Student: The target is a NUDIX domain-containing protein from Actinomycetes.

Target sequence: MDDPKRVRTASVLLVDVQGRLLLQLRDGKAPVGPNKWAIPGGYINPGETPEFAAQRELREETGLVATNASFGLFWHGLRTFSNALGHAEWNVYCAATQAKQEDVVLGEGAAMVFLSPPEIDQLPLVENARYFVRKFLNSAHYQRLRTHR

Starting minibinder: MSEEDRLHILDFINDILEVAEDAYNAGLISEEEYEEFKERLEKAKSSGGDKEKLREVLEIARELKKKGAFPDPPDSVSPLQLKVLIKYLKSA

In silico complex, binder last:
Amino acid sequence: MDDPKRVRTASVLLVDVQGRLLLQLRDGKAPVGPNKWAIPGGYINPGETPEFAAQRELREETGLVATNASFGLFWHGLRTFSNALGHAEWNVYCAATQAKQEDVVLGEGAAMVFLSPPEIDQLPLVENARYFVRKFLNSAHYQRLRTHR
Amino acid sequence: MSEEDRLHILDFINDILEVAEDAYNAGLISEEEYEEFKERLEKAKSSGGDKEKLREVLEIARELKKKGAFPDPPDSVSPLQLKVLIKYLKSA
């Protein structure tokens, strides 16, 4: 019985009015990437669409909602990262927010912080976050969202 | 072309620009080749959807692949972006 386990994930790159990204600091006991920064998100539950899962995970982990007109799919595909999750389906969404740091309700991890691109450049990111955040900050999607009011 | 499709096409071109730069830094292409690819890619990005220029993006991607410039298996570029571009090029 050797069928490879395939997981499906959904996450949200949330951009505030200053062009900062909301990122989660994983705590020191996290099984993957302890003390590293990650994109809010998680596994897609049976019966959920990726879009619903992304919005659910964002709400659960941050208290924020990203169901406005700016919400869109940034990246979709199969990709393996060395953190031993195997071959995974990634559904990475993005959205603009008017939320401020004080609106964030930390639901998981050690911190949830809006961070500027220069700040992010100095942080230890989990492998998947490093990949997607780098692509996103260089993307047309990011440029559109950072000018969204 | 929808705004969402335009963003995905622009992001594909940005990905290929990154691959070209990495290939140059790794010694897989010359400085002259890199500057030529960069010029063509930037023109395609500013073209407003000109299909001939966008077909050049695919040609450049194929040339870079032949040089071994894609560092990982075929999933190093999002299939979503490629599908969007191909669909646009096939449209009337």

All the structures and binding outcomes we discuss are computed predictions rather than measurements. What happens in round one, with binder substitutions N14D and S78L?

Tutor: The variant ranks far lower than the start. Originally, N14 in helix 1 hydrogen-bonds to the backbone of target N138, while loop residue S78 rests against target W75 and bonds to the H76 backbone. The variant has no reliable placement, so its contacts are unknown.

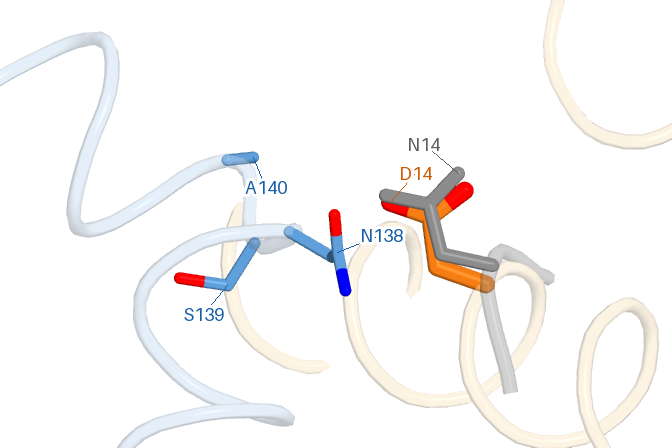
N14D is shown with the old side chain in gray, the new in orange, and target N138, S139 and A140 in blue. The close-ups each come from a single predicted structure, whose polar contacts are dashed; the text counts only contacts that most of the models share.

Student: What about L7V, D11L and S78M?

Tutor: Predicted binding is greatly reduced, with no dependable pose. In the starting helix 1, L7 nestles against target A140, H141 and R144, and D11 hydrogen-bonds to the A140 backbone and to H141. Leucine's side chain cannot make those bonds, although any of the substitutions could contribute.

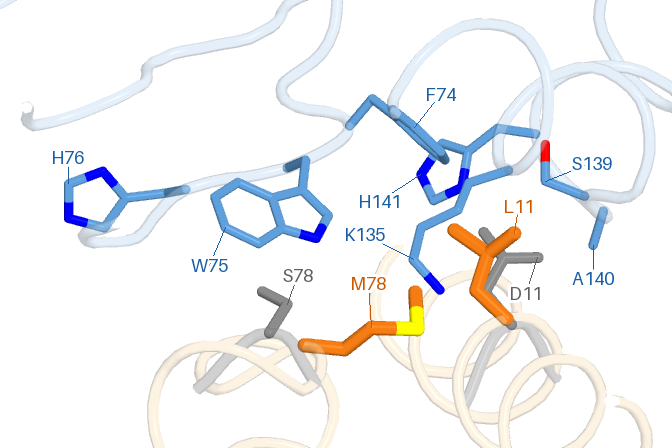
D11L and S78M are overlaid on the earlier pose near target W75, H76, A140 and H141.

Student: And L7N with D15Q?

Tutor: This ranks lower, so the start remains the current lead. The pose is uncertain, but polar asparagine probably suits L7's packing site poorly, and neutral glutamine cannot keep the salt bridge from D15, in helix 1, to target K135.

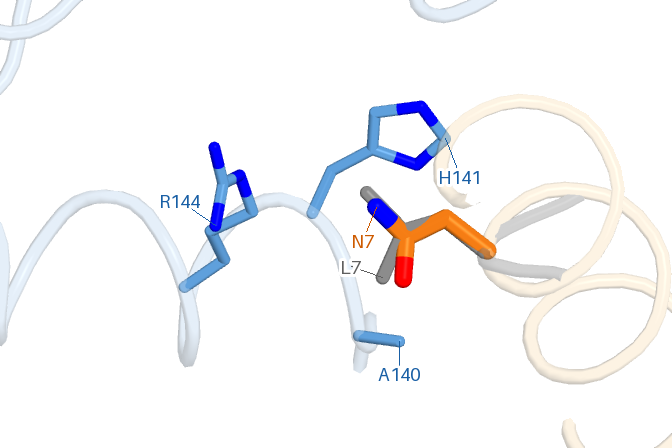
L7N is overlaid on the earlier pose beside target A140, H141 and R144.

Student: How do N14Q and P74E fare?

Tutor: Predicted binding is improved, and both carry forward. Q14 lies against target N138 in place of the earlier hydrogen bond. In the loop, P74 has no lasting contact, whereas E74 bonds through its backbone to target R79, as binder D75 loses that link. Removing proline may free the loop, but neither substitution is tested alone.

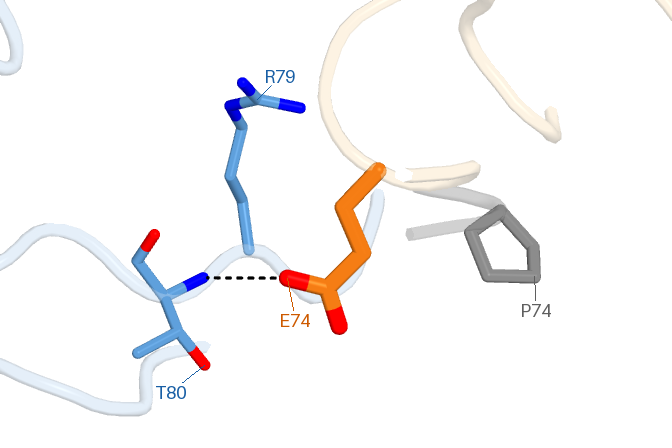
P74E appears beside target R79 and T80.

Student: What do D5A and Q81H do?

Tutor: The design ranks higher and becomes the current lead. Position 5, in helix 1, has no steady contact before or after. In helix 4, H81 grazes target F74 and H141, where Q81 has no regular partner. Binder E18 also gains a salt bridge to target K135. These additions may explain the gain.

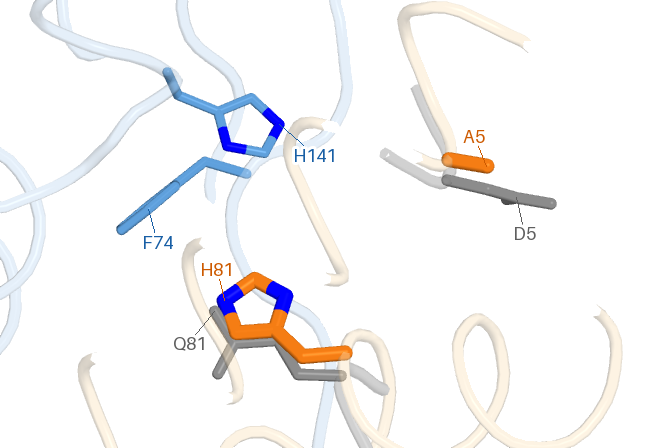
Q81H and D5A are shown with target F74 and H141.

Student: Round six tries D11E and S78D. How does it compare?

Tutor: It ranks far below the current lead and cannot be placed with confidence. Glutamate keeps D11's charge but may be too long for its bonds to target A140 and H141. S78D also puts a charge where serine meets the aromatic ring of target W75.

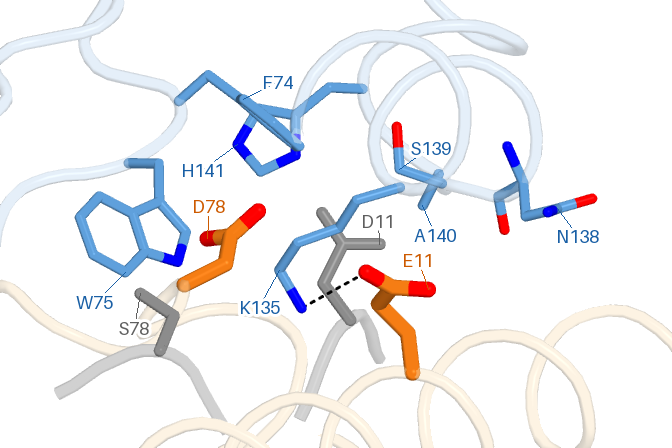
D11E and S78D appear with target W75, S139, A140 and H141.

Student: What comes of L7Y and L80N?

Tutor: Predicted binding is sharply reduced, and no trustworthy pose emerges. In the lead, L80 of helix 4 sits against target L73, W75 and H76. Asparagine likely weakens that hydrophobic packing, while tyrosine may be too bulky for L7's site by target A140.

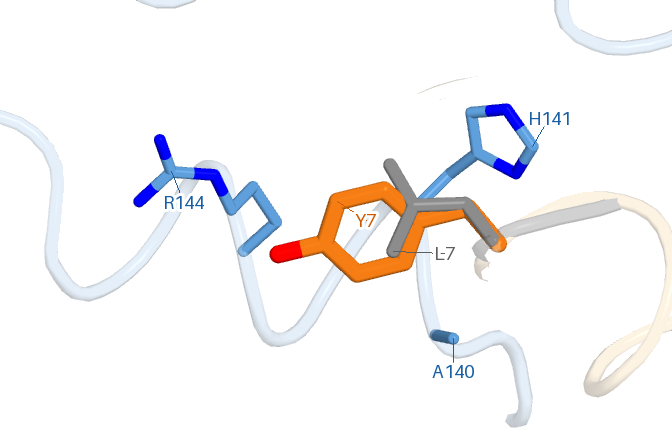
L7Y is overlaid on the earlier pose near target A140, H141 and R144.

Student: And the loop substitutions D72N, D75N and S78G?

Tutor: Together they rank far higher, and all enter the current lead. Position 72 still has no steady partner. N75 hydrogen-bonds to target R134, replacing a D75 backbone bond to target R79 that is present again in the previous lead. G78 only brushes target W75. Binder P73 now bonds to R79 through its backbone, and binder H8 and H81 settle against target F74. Shedding negative charge or gaining glycine's flexibility may let the loop reseat, but their effects cannot be separated.

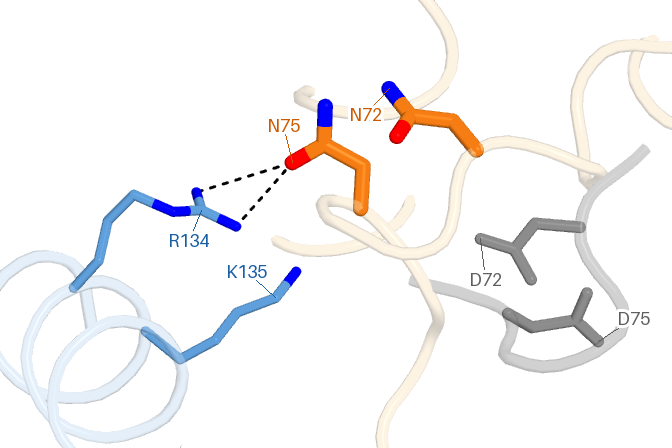
D75N and D72N are shown with target R134 and K135.

Student: What happens with E74R and P79I?

Tutor: The variant ranks far lower, with its placement unresolved. In the current lead, E74 forms a salt bridge with target R130 and a backbone bond to R134, while P79 in helix 4 leans on target W75. Arginine would plausibly be repelled by that positive patch, and isoleucine may fit W75 less neatly than proline's ring.

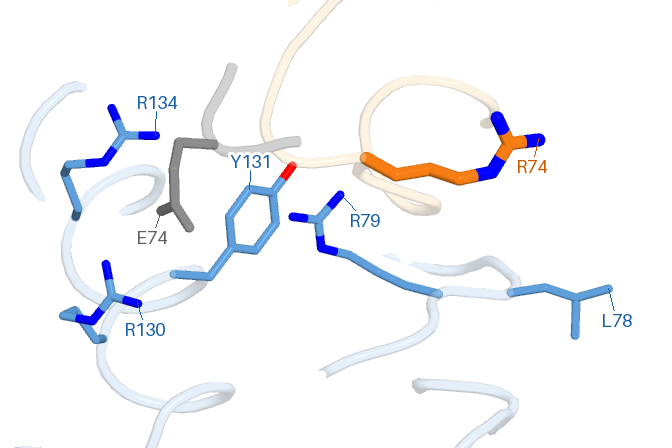
E74R is overlaid on the earlier pose among target R79, R130, Y131 and R134.

Student: How about E3R, E74K and H81E?

Tutor: Predicted binding is much reduced, and the binder shifts. In helix 1, R3 loses E3's faint contact with target R144. K74 loses the links to target R130 and R134, and E81 merely skims target F74, W75 and K135. Binder E18, P73 and P79 lose contacts too. Repulsion at position 74 again seems plausible, though it is not isolated.

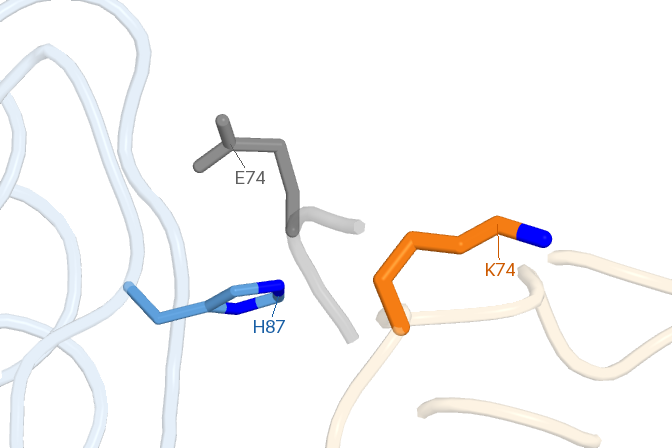
E74K is shown with target H87.

Student: Round eleven brings H8Y and S76E. Where does it rank?

Tutor: Far lower. In helix 1, Y8 keeps histidine's bond to the target L73 backbone and its contact with H141, but loses F74. Loop residue S76 hydrogen-bonds to target R79 and Y131, and through its backbone to Y131 and K135. E76 holds none of these, suggesting that the site suits a small polar residue.

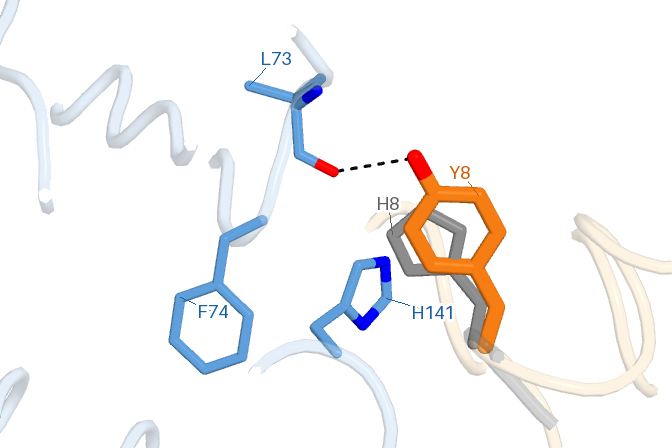
H8Y appears beside target L73, F74 and H141.

Student: What follows from Q14D, P79F and L80T?

Tutor: A large reduction in predicted binding. D14 only grazes target N138 and S139. F79 leaves target W75 for G77 and L78, with a backbone bond to H76, while T80 keeps target L73 and hydrogen-bonds to H76. The new bonds apparently cannot offset the losses, which include binder H8's packing against target F74.

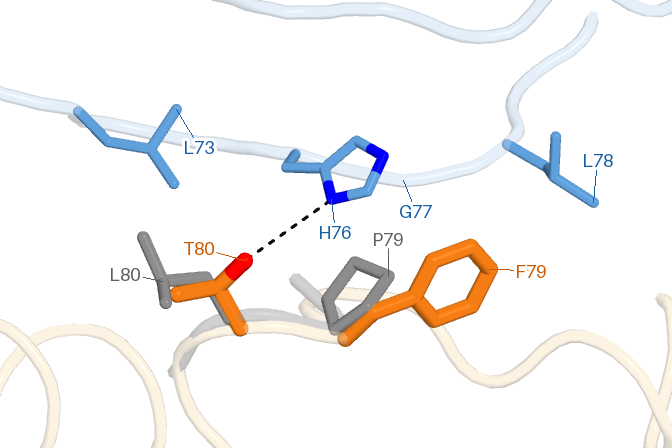
P79F and L80T are shown with target L73, H76, G77 and L78.

Student: And H8F with P73W?

Tutor: That pair ranks far lower. F8 still meets target H141 but loses F74 and, lacking a polar group, the bond to L73. W73 loses proline's backbone bond to target R79, and binder P79 and L80 lose their packing. Proline may help shape the loop leading into helix 4.

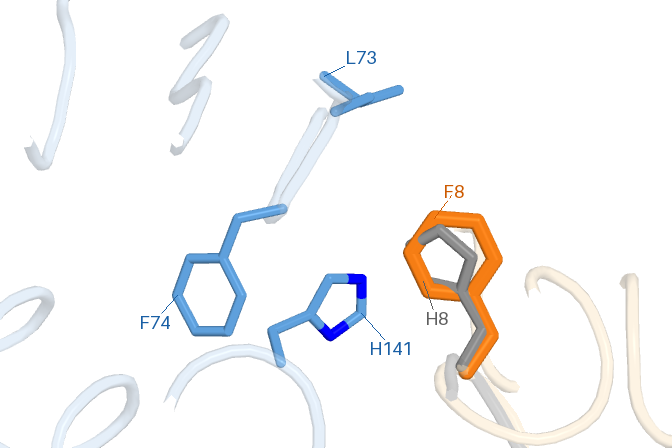
H8F appears with target L73, F74 and H141.

Student: How do Q14L, S76G and P79H turn out?

Tutor: Predicted binding is greatly reduced, and the pose moves. L14 rests on target S139 instead of N138, G76 loses serine's hydrogen bonds, and H79 trades target W75 for a light touch on H76. Smallness alone may therefore be insufficient at position 76.

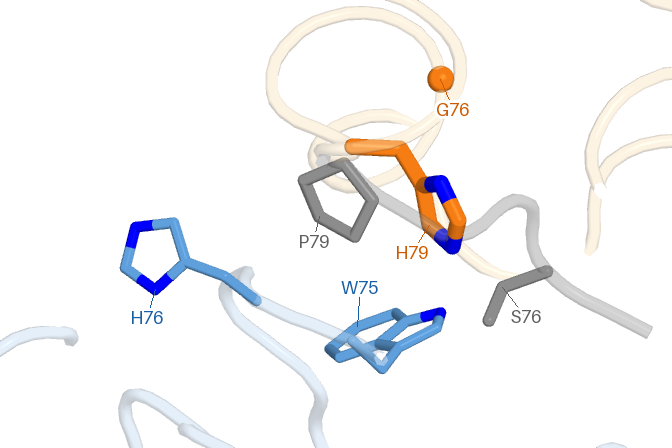
S76G and P79H are shown with target W75 and H76.

Student: What about H8Y and L82E?

Tutor: It ranks far below the lead, without a credible pose. Tyrosine may again cost the contact with target F74. L82, in helix 4, has no steady target partner, so the contacts do not explain any part it plays.

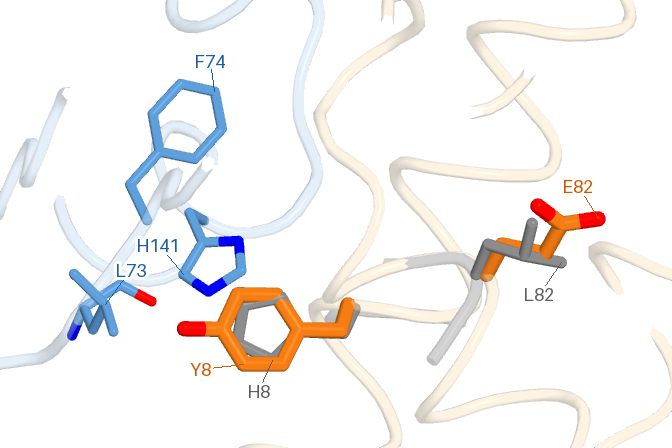
H8Y and L82E are overlaid on the earlier pose with target L73, F74 and H141.

Student: Which design is best overall?

Tutor: The round eight design, which ranks far higher than the start and has a confidently predicted interface. It carries D5A, N14Q, D72N, P74E, D75N, S78G and Q81H.

Final sequence: MSEEARLHILDFIQDILEVAEDAYNAGLISEEEYEEFKERLEKAKSSGGDKEKLREVLEIARELKKKGAFPNPENSVGPLHLKVLIKYLKSA

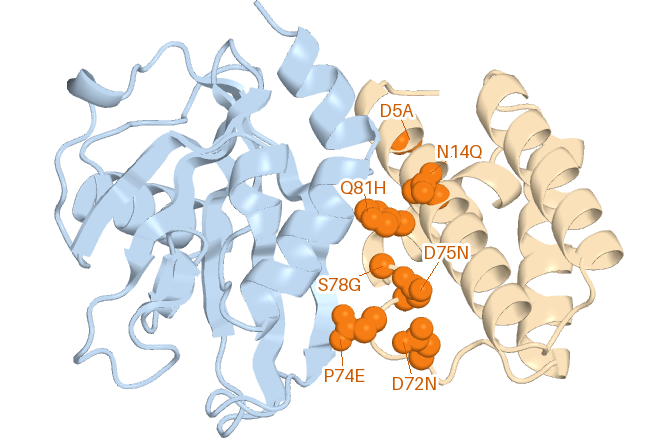
The final complex shows the target in pale blue, the binder in pale orange, and side chains that differ from the start as orange spheres.

Student: What does this target want from a binder?

Tutor: The predictions favor a helix 1 with leucines at 7 and 10 against target A140, histidine at 8 against L73 and F74, a short acid at 11 bonding to A140 and H141, and glutamine at 14 against N138. Acids at binder positions 15, 18 and 74 pair with target K135, R134 and R130.

In the loop, they favor P73, N75 and S76 for hydrogen bonds to the target patch around R79, Y131 and R134, with glycine at 78. In helix 4, P79, L80 and H81 cover target L73 through H76.

Because substitutions come in groups, individual preferences remain inferences. The patterns to avoid are positive charge at 74, larger residues at 78, polar residues at 80, and replacement of binder L7, H8, D11, S76 or P79.